Designing a minibinder against a HigA family antidote protein

The target is a bacterial addiction module antidote protein of the HigA family, or possibly one domain of it: MNISAYRLAKDTHMPATRISEIIKGRRKITADTALRLSQYFGNSADFWLGIQDEYDLRKVREKLKSELQSIQKAIAS

The starting design is an 86-residue minibinder: DSVASIFARFMRRLAKLAAKNPKKFRKFFDFFLRIFRAFLSSFIEDFDDDGDDGDDGKISEEELEEDLRFYEELIEREIRRLEAKQ

In silico complex, binder last:
């Protein structure tokens, strides 16, 4: 099945541009959006937020790679 | 290409999970895949841009597998939640 961004936006009471930008990776999934999506699909908001969190961490980790390597751990293993 | 094979393996596992419960998961999985492809495209473009950072950036196989494992755990947990609602 293929769901249109317009139908999803209408049924979740969100602007269609918000949905299309999220699908294109140009807009973050906020808590507000995660709750609306979870209500619509019948799944958990944690799922949607978890996808966004991991994506954000990966992008920032790549940008900060050398700087993070220069930070010493406060507690050795 | 190791990165491509890791993604292909992950996508095959997702397809198997979706096939087990196609009626319950079809809308959810379709929308998830559209978002996930956009996020993965950003990472794939980074791997194709070969620079000196690639030498130190073995982000590549081990880190990618760890990230995909996290997504896989999220997806499996969510599928269990959806199955429990039946």
């Amino acid at each position: 099945m293929n769901i249109s961004a317009y139908r999803l936006a209408k049924d979740t009471h969100m602007p269609a541009t918000r949905i299309s930008e999220i699908i294109k990776g140009r807009r973050k999934i906020t808590a507000d959006t995660a709750l609306r999506l979870s209500q619509y699909f019948g799944n958990s908001a944690d799922f949607w937020l978890g996808i966004q969190d991991e994506y954000d961490l990966r992008k920032v980790r790549e940008k900060l790679k050398s700087e993070l390597q220069s930070i010493q751990k406060a507690i050795a293993s | 290409d190791s990165v491509a094979s890791i993604f292909a393996r992950f996508m095959r596992r997702l397809a198997k999970l979706a096939a087990k419960n196609p009626k319950k998961f079809r809308k959810f999985f379709d929308f998830f895949l559209r978002i996930f492809r956009a996020f993965l495209s950003s990472f794939i473009e980074d791997f194709d841009d070969d620079g000196d950072d690639g030498d130190d950036g073995k982000i590549s196989e081990e880190e990618l597998e760890e990230d995909l494992r996290f997504y896989e755990e999220l997806i499996e947990r969510e599928i269990r939640r959806l199955e429990a609602k039946q």

The site has a hydrophobic middle, including target Ile23, Phe41, Phe47, Trp48 and Ile51. It is bordered by a polar loop carrying Asn43 and Ser44 and by a helical stretch carrying Glu54, Tyr55, Arg58, Lys59 and Glu62. The binder meets this surface with helices 2 and 3.

All structures and binding effects described here are computed, and none is measured. Each step mutates the working design, meaning the best so far, and is compared with it. Mutations always refer to the binder.

1. D46E and L74R change a helix 2 aspartate near the like-charged target Glu62 and a helix 3 leucine resting on target Phe47, Gly50 and Ile51. Predicted affinity falls, and the starting design is kept. The variant has no reliable pose. Placing a charge against a hydrophobic patch is a plausible cost, but the two mutations are not separated here.

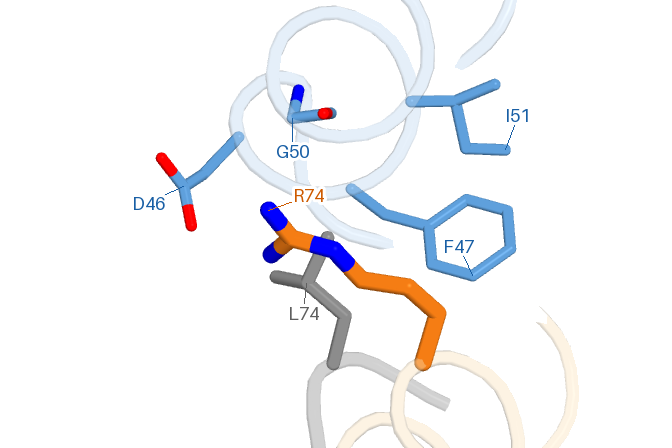
L74R beside target Phe47, Gly50 and Ile51, with the old side chain in gray, the new one in orange and target residues in blue. These views use one predicted model apiece and draw its polar contacts as dashes; only those that persist from model to model count as bonds in the text.

2. D30A removes a helix 2 carboxylate that only grazes target Met1 and Asn2. The variant ranks worse and is dropped. Its placement on the target is uncertain, and the aspartate's faint contacts do not explain the loss.

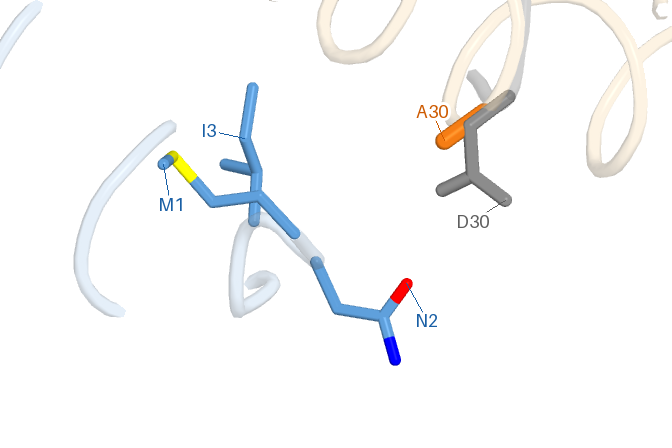
D30A near target Met1, Asn2 and Ile3.

3. R34K comes with I59L. Binder Arg34, in helix 2, hydrogen bonds to the backbone of target Ile3 and leans on target Ile23, while binder loop residue Ile59 brushes target Arg58 and Glu62. The pair ranks worse and is not kept. No dependable complex emerges. Lysine may fail to reproduce the reach and bonding geometry of arginine, though I59L could also contribute.

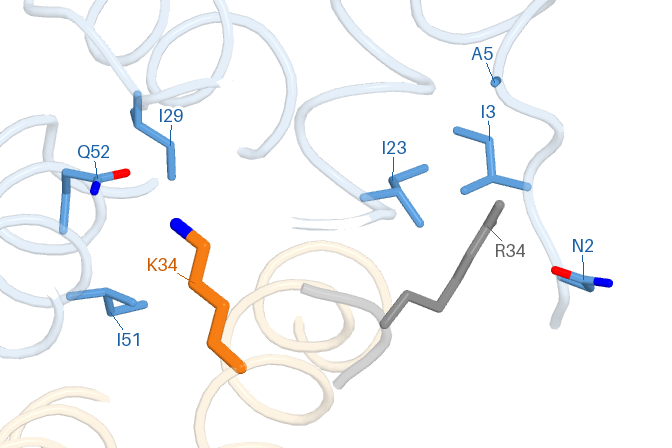
R34K laid onto the earlier design's pose, with target residues including Ile3 and Ile23.

4. D30A and I59M, at two lightly touching positions, are joined by Y71F. Binder Tyr71, in helix 3, lies against target Ile51 and Glu54 and hydrogen bonds to the backbone of target Tyr55. Predicted affinity falls, so the working design stands. The new contacts cannot be read with confidence. Phenylalanine lacks the bonding hydroxyl, but D30A is already unfavorable alone, so the effect of Y71F remains open.

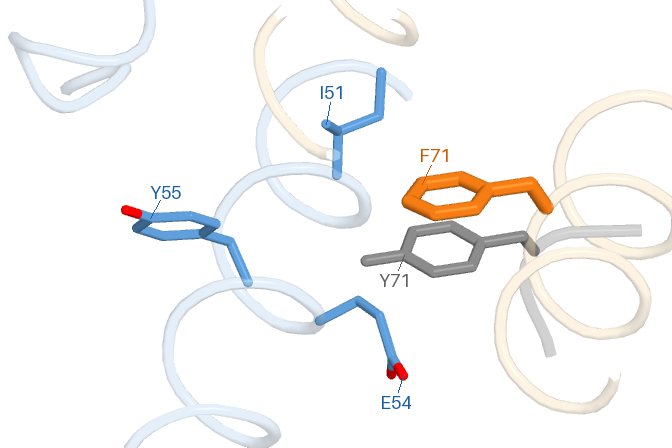
Y71F with target Ile51, Glu54 and Tyr55.

5. D30S alters the aspartate beside target Met1 and Asn2, and K58R alters a loop lysine that just reaches target Lys65. This variant ranks worse and is set aside. Its pose is unresolved. Every variant lacking binder Asp30 has lost ground, which suggests a role for the carboxylate that its contacts do not reveal.

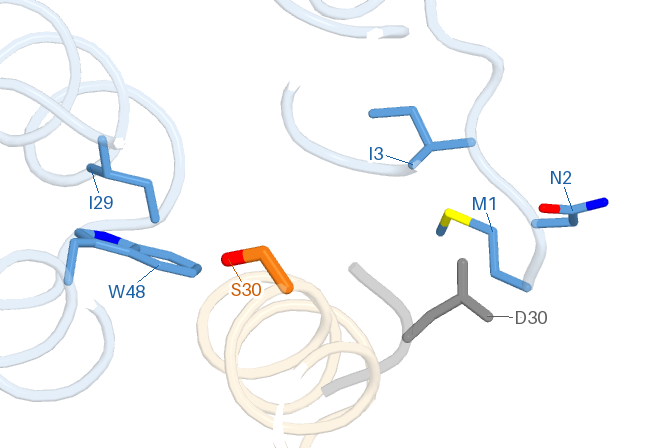
D30S laid onto the earlier design's pose, near target Met1, Asn2 and Ile3.

6. A15K in helix 1 and D49A in a loop, both without steady target contact, accompany D67L in helix 3. Binder Asp67 forms salt bridges with target Arg58 and Arg61 but sits close to target Glu54. Predicted affinity rises, and all three mutations enter the working design. The new Leu67 lies against target Arg58, which now pairs with binder Glu66. Binder Phe43 gains contact with target Lys59, and binder Tyr71 bonds to the backbone of target Ile51. Leucine plausibly removes charge repulsion while covering the arginine's aliphatic stem, although the other mutations may share the credit.

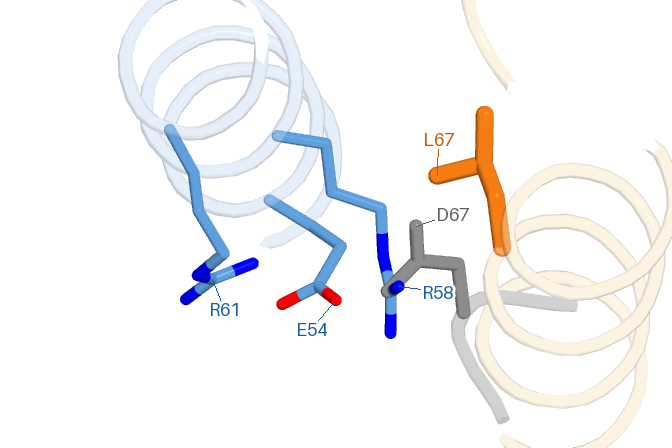
D67L among target Glu54, Arg58 and Arg61.

7. Y71A and L82M both lie in helix 3. The tyrosine contacts target Ile51 and Glu54 and bonds to the Ile51 backbone, and the leucine touches target Asn43. Together they rank worse and are not adopted. Binder Met82 still touches target Asn43, but Ala71 holds no steady contact, and binder Ser42 loses a hydrogen bond to target Lys59. Removing the tyrosine's ring and hydroxyl is the likelier cause.

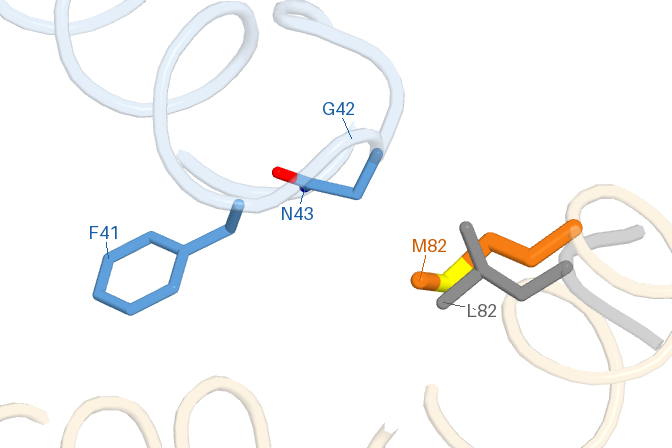
L82M beside target Phe41, Gly42 and Asn43.

8. L67I, E78D and R81Q run along helix 3. Binder Leu67 rests on target Arg58, and binder Arg81 grazes target Ser44. Binder Glu78 hydrogen bonds to target Asn43 and Ser44, including the Ser44 backbone, and lies against target Phe47. Predicted affinity falls sharply, and the working design is unchanged. No trustworthy pose is found. Aspartate, one carbon shorter than glutamate, may not reach the target loop, but that mutation is not isolated.

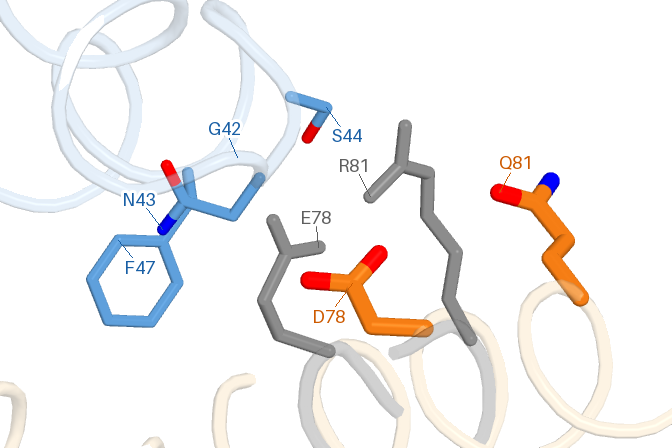
E78D and R81Q with target Gly42, Asn43, Ser44 and Phe47.

9. F28L changes a helix 2 ring nestled against target Phe41, Asn43, Phe47 and Trp48, while E78R reverses the charge facing target Asn43 and Ser44. The result ranks far worse and is discarded. The binder can no longer be placed reliably. Leucine offers less surface to the aromatic cluster, and an arginine side chain cannot accept hydrogen bonds as glutamate does, so either could be responsible.

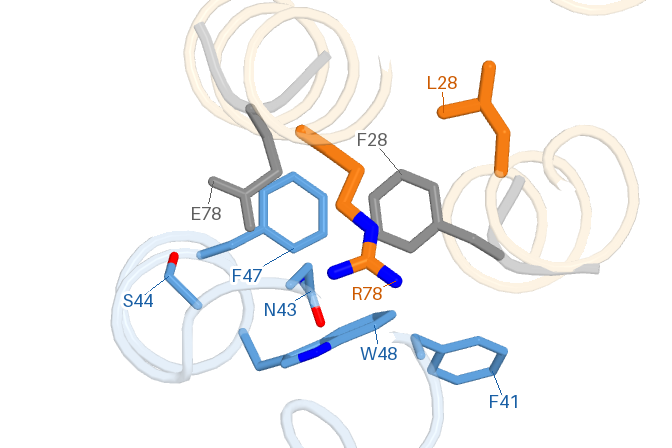
E78R and F28L laid onto the earlier design's pose, with target Phe41, Asn43, Ser44, Phe47 and Trp48.

10. L82M is made alone, replacing the leucine that touches target Asn43. It ranks better and is carried forward. Methionine contacts target Gly42 as well as Asn43, although binder Leu74 slips off target Gly50. The longer, flexible side chain probably follows the target loop more closely. This also points to Y71A as the liability in step 7.

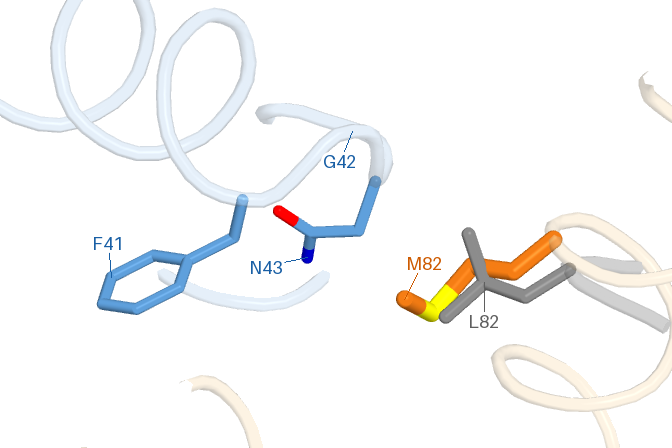
L82M against target Phe41, Gly42 and Asn43.

11. F32V and F39R replace two rings in helix 2, the first lying on target Phe47 and Ile51 and the second on target Gln52 and Tyr55. Predicted affinity rises, and the working design takes both. Binder Val32 fits against target Phe47 and Trp48, while binder Phe36 picks up target Ile51. The new Arg39 hydrogen bonds to the backbone of target Ile22 and Ile23 and touches Gly25. Carbonyls at the end of a helix are natural partners for arginine, which may explain the gain, but neither mutation is tested alone.

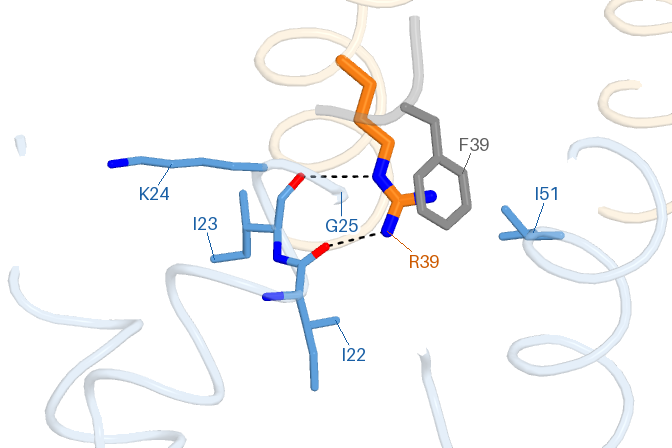
F39R with the old binder laid onto the new pose, near target Ile22, Ile23, Lys24 and Gly25.

12. D52G and I59M are loop mutations. Binder Asp52 has no lasting target contact, whereas binder Ile59 now rests on target Lys59. The variant ranks better and becomes the working design. Its Met59 spreads across target Arg58, Lys59 and Glu62, and binder Phe31 gains target Ile3. Methionine may suit the aliphatic parts of these long charged side chains. Binder Gly52 stays clear of the target but could help through loop flexibility or reduced negative charge.

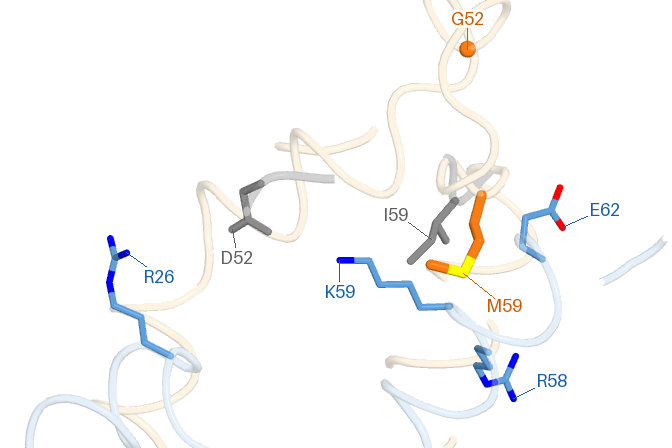
I59M and D52G with target Arg26, Arg58, Lys59 and Glu62.

13. D46E is paired with K58I. Binder Asp46 by now hydrogen bonds to target Tyr55 and lies against target Lys59 in a salt bridge, while binder Lys58 skims target Glu62. Predicted affinity falls, and neither mutation is kept. Binder Glu46 retains the hydrogen bond and salt bridge but not the close packing, and Ile58 remains marginal. Binder Met59 loses target Glu62, and binder Leu74 loses target Ile51, suggesting a looser fit.

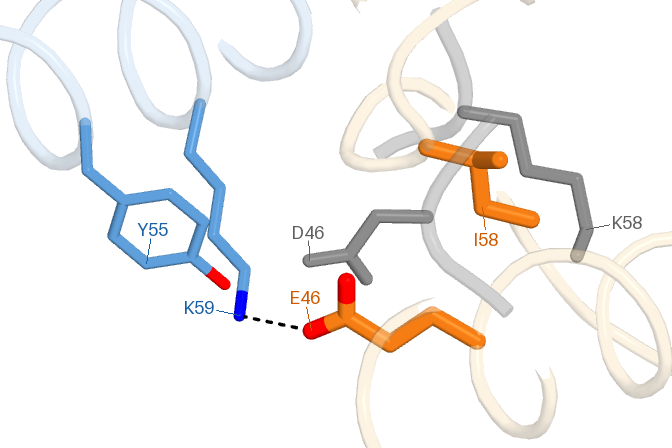
D46E and K58I with target Tyr55 and Lys59.

14. A38N enlarges a helix 2 alanine touching target Ile23, and Y71Q replaces the tyrosine that contacts target Ile51 and bonds to its backbone. The combination ranks worse and is dropped. Both new residues keep those contacts, but binder Arg39 loses its bond to target Ile23, and binder Asp46 and Met59 no longer pack against target Lys59. Crowding by asparagine or loss of the rigid ring might shift the binder.

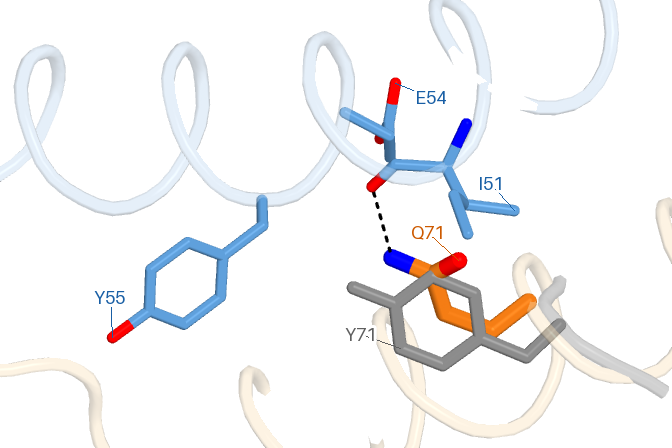
Y71Q beside target Ile51, Glu54 and Tyr55.

15. L67N, F70D and E78K alter the contact face of helix 3. The leucine covers target Glu54, Tyr55 and Arg58, the phenylalanine touches target Glu54, and the glutamate bonds to target Asn43 and Ser44. Predicted affinity falls steeply, leaving the working design in place. There is no credible pose to inspect. Lost nonpolar packing and lost hydrogen bond acceptors are both plausible causes.

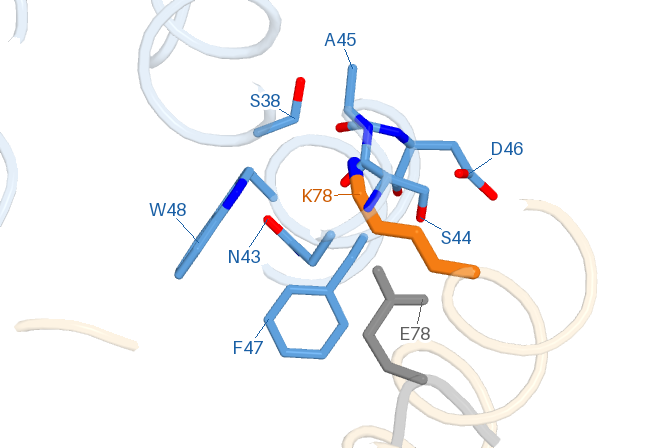
E78K laid onto the earlier design's pose, with target residues including Asn43, Ser44 and Phe47.

16. N21Q, D50A and D56E all lie in loops. Of the old residues, only binder Asp56 reaches the target, lightly, at Glu62 and Lys63. The variant ranks about the same, and the working design is retained. None of the new side chains holds a steady contact, consistent with positions that contribute little to the interface.

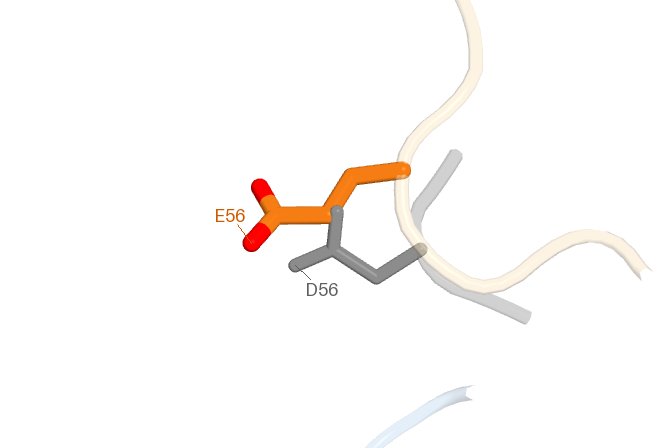
D56E, with no target residue close enough to be drawn.

17. D46E is made by itself, lengthening the aspartate that engages target Tyr55 and Lys59. It ranks worse, so aspartate stays. As in step 13, the polar bonds survive while packing against target Lys59 is lost. Binder Met59 also leaves target Lys59 and Glu62, and binder Leu74 leaves target Ile51. Since the charge is unchanged, the extra carbon probably disturbs the fit.

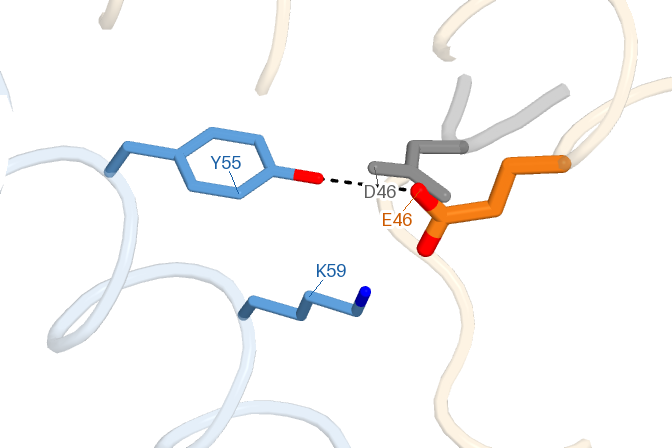
D46E with target Tyr55 and Lys59.

18. F43V replaces a helix 2 phenylalanine lying against target Tyr55. Predicted affinity falls, and the mutation is rejected. Valine makes no steady contact and is apparently too short. Binder Met59 gains target Tyr55 but loses Glu62, and binder Asp46 and Leu74 also give up packing. Compare step 11, where valine in place of binder Phe32 still reaches the target.

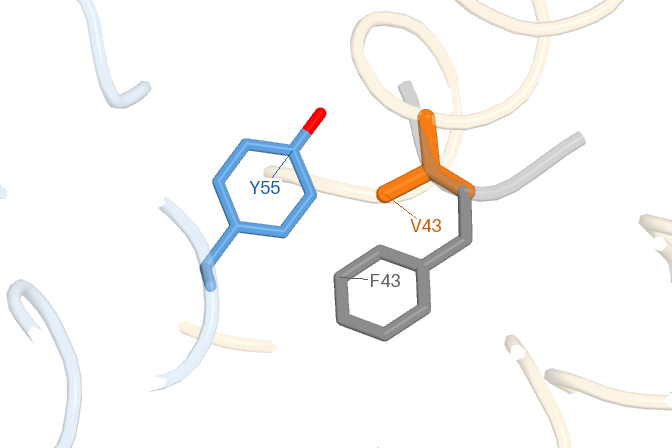
F43V beside target Tyr55.

19. G57A changes a loop glycine that grazes target Glu62 and Lys63. In helix 3, E66R reverses the charge paired with target Arg58, and L67F enlarges the leucine on target Glu54, Tyr55 and Arg58. The variant ranks worse and is not carried forward. Binder Arg66 has no steady partner, and Phe67 keeps only target Glu54. Binder Asp46 also loses its bond to target Tyr55. Repulsion from target Arg58 and a poorly fitting ring are likely contributors, though their shares are unknown.

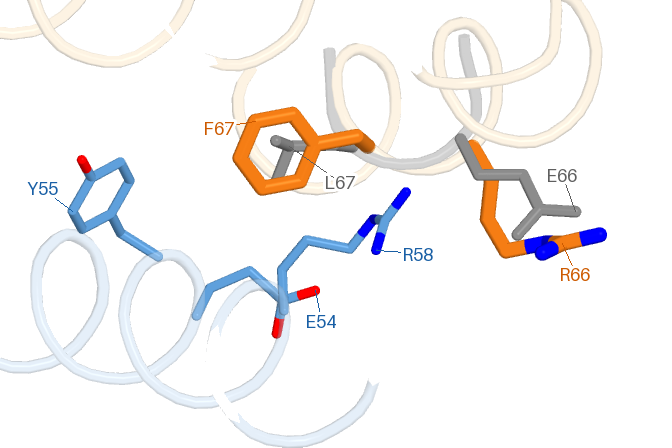
L67F and E66R with target Glu54, Tyr55 and Arg58.

The best design overall comes from step 12 and carries A15K, F32V, F39R, D49A, D52G, I59M, D67L and L82M. It ranks far better than the start, and its interface is predicted with confidence: DSVASIFARFMRRLKKLAAKNPKKFRKFFDFVLRIFRARLSSFIEDFDADGGDGDDGKMSEEELEELLRFYEELIEREIRRMEAKQ

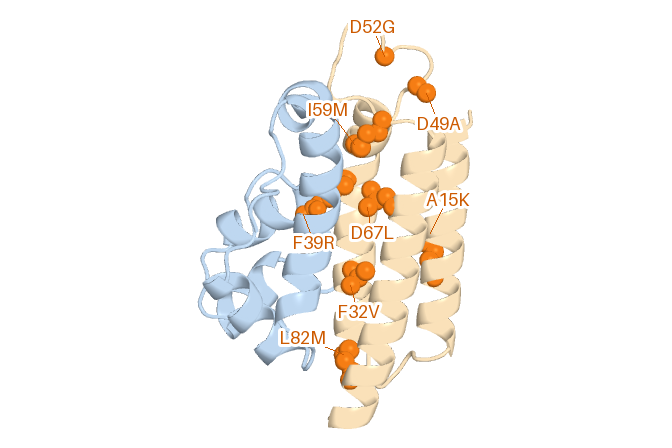
The whole final complex, with the target in pale blue, the binder in pale orange and side chains that differ from the start as orange spheres.

The predictions favor a binder that covers the target's hydrophobic middle with nonpolar side chains. Binder Phe28, Phe31, Val32, Phe36, Leu74 and Ile75 do this, with Tyr71 adding a bond to the backbone of target Ile51 and Phe43 supplying a ring against target Tyr55. At the rim, the favored designs use aliphatic side chains: binder Met59 and Leu67 around target Arg58, and binder Met82 on target Gly42 and Asn43.

The favored polar contacts depend on both length and charge. Binder Arg34 and Arg39 bond to the target backbone, the short binder Asp46 meets target Tyr55 and Lys59, and binder Glu66 pairs with target Arg58. Binder Glu78 holds target Asn43 and Ser44, and every large fall in predicted affinity involves replacing it, though always alongside other mutations. The predictions argue against shrinking binder Phe43 or Tyr71, lengthening Asp46 or removing Asp30, and, less directly, against putting a charge on the hydrophobic middle or like charges beside target Glu54 and Arg58.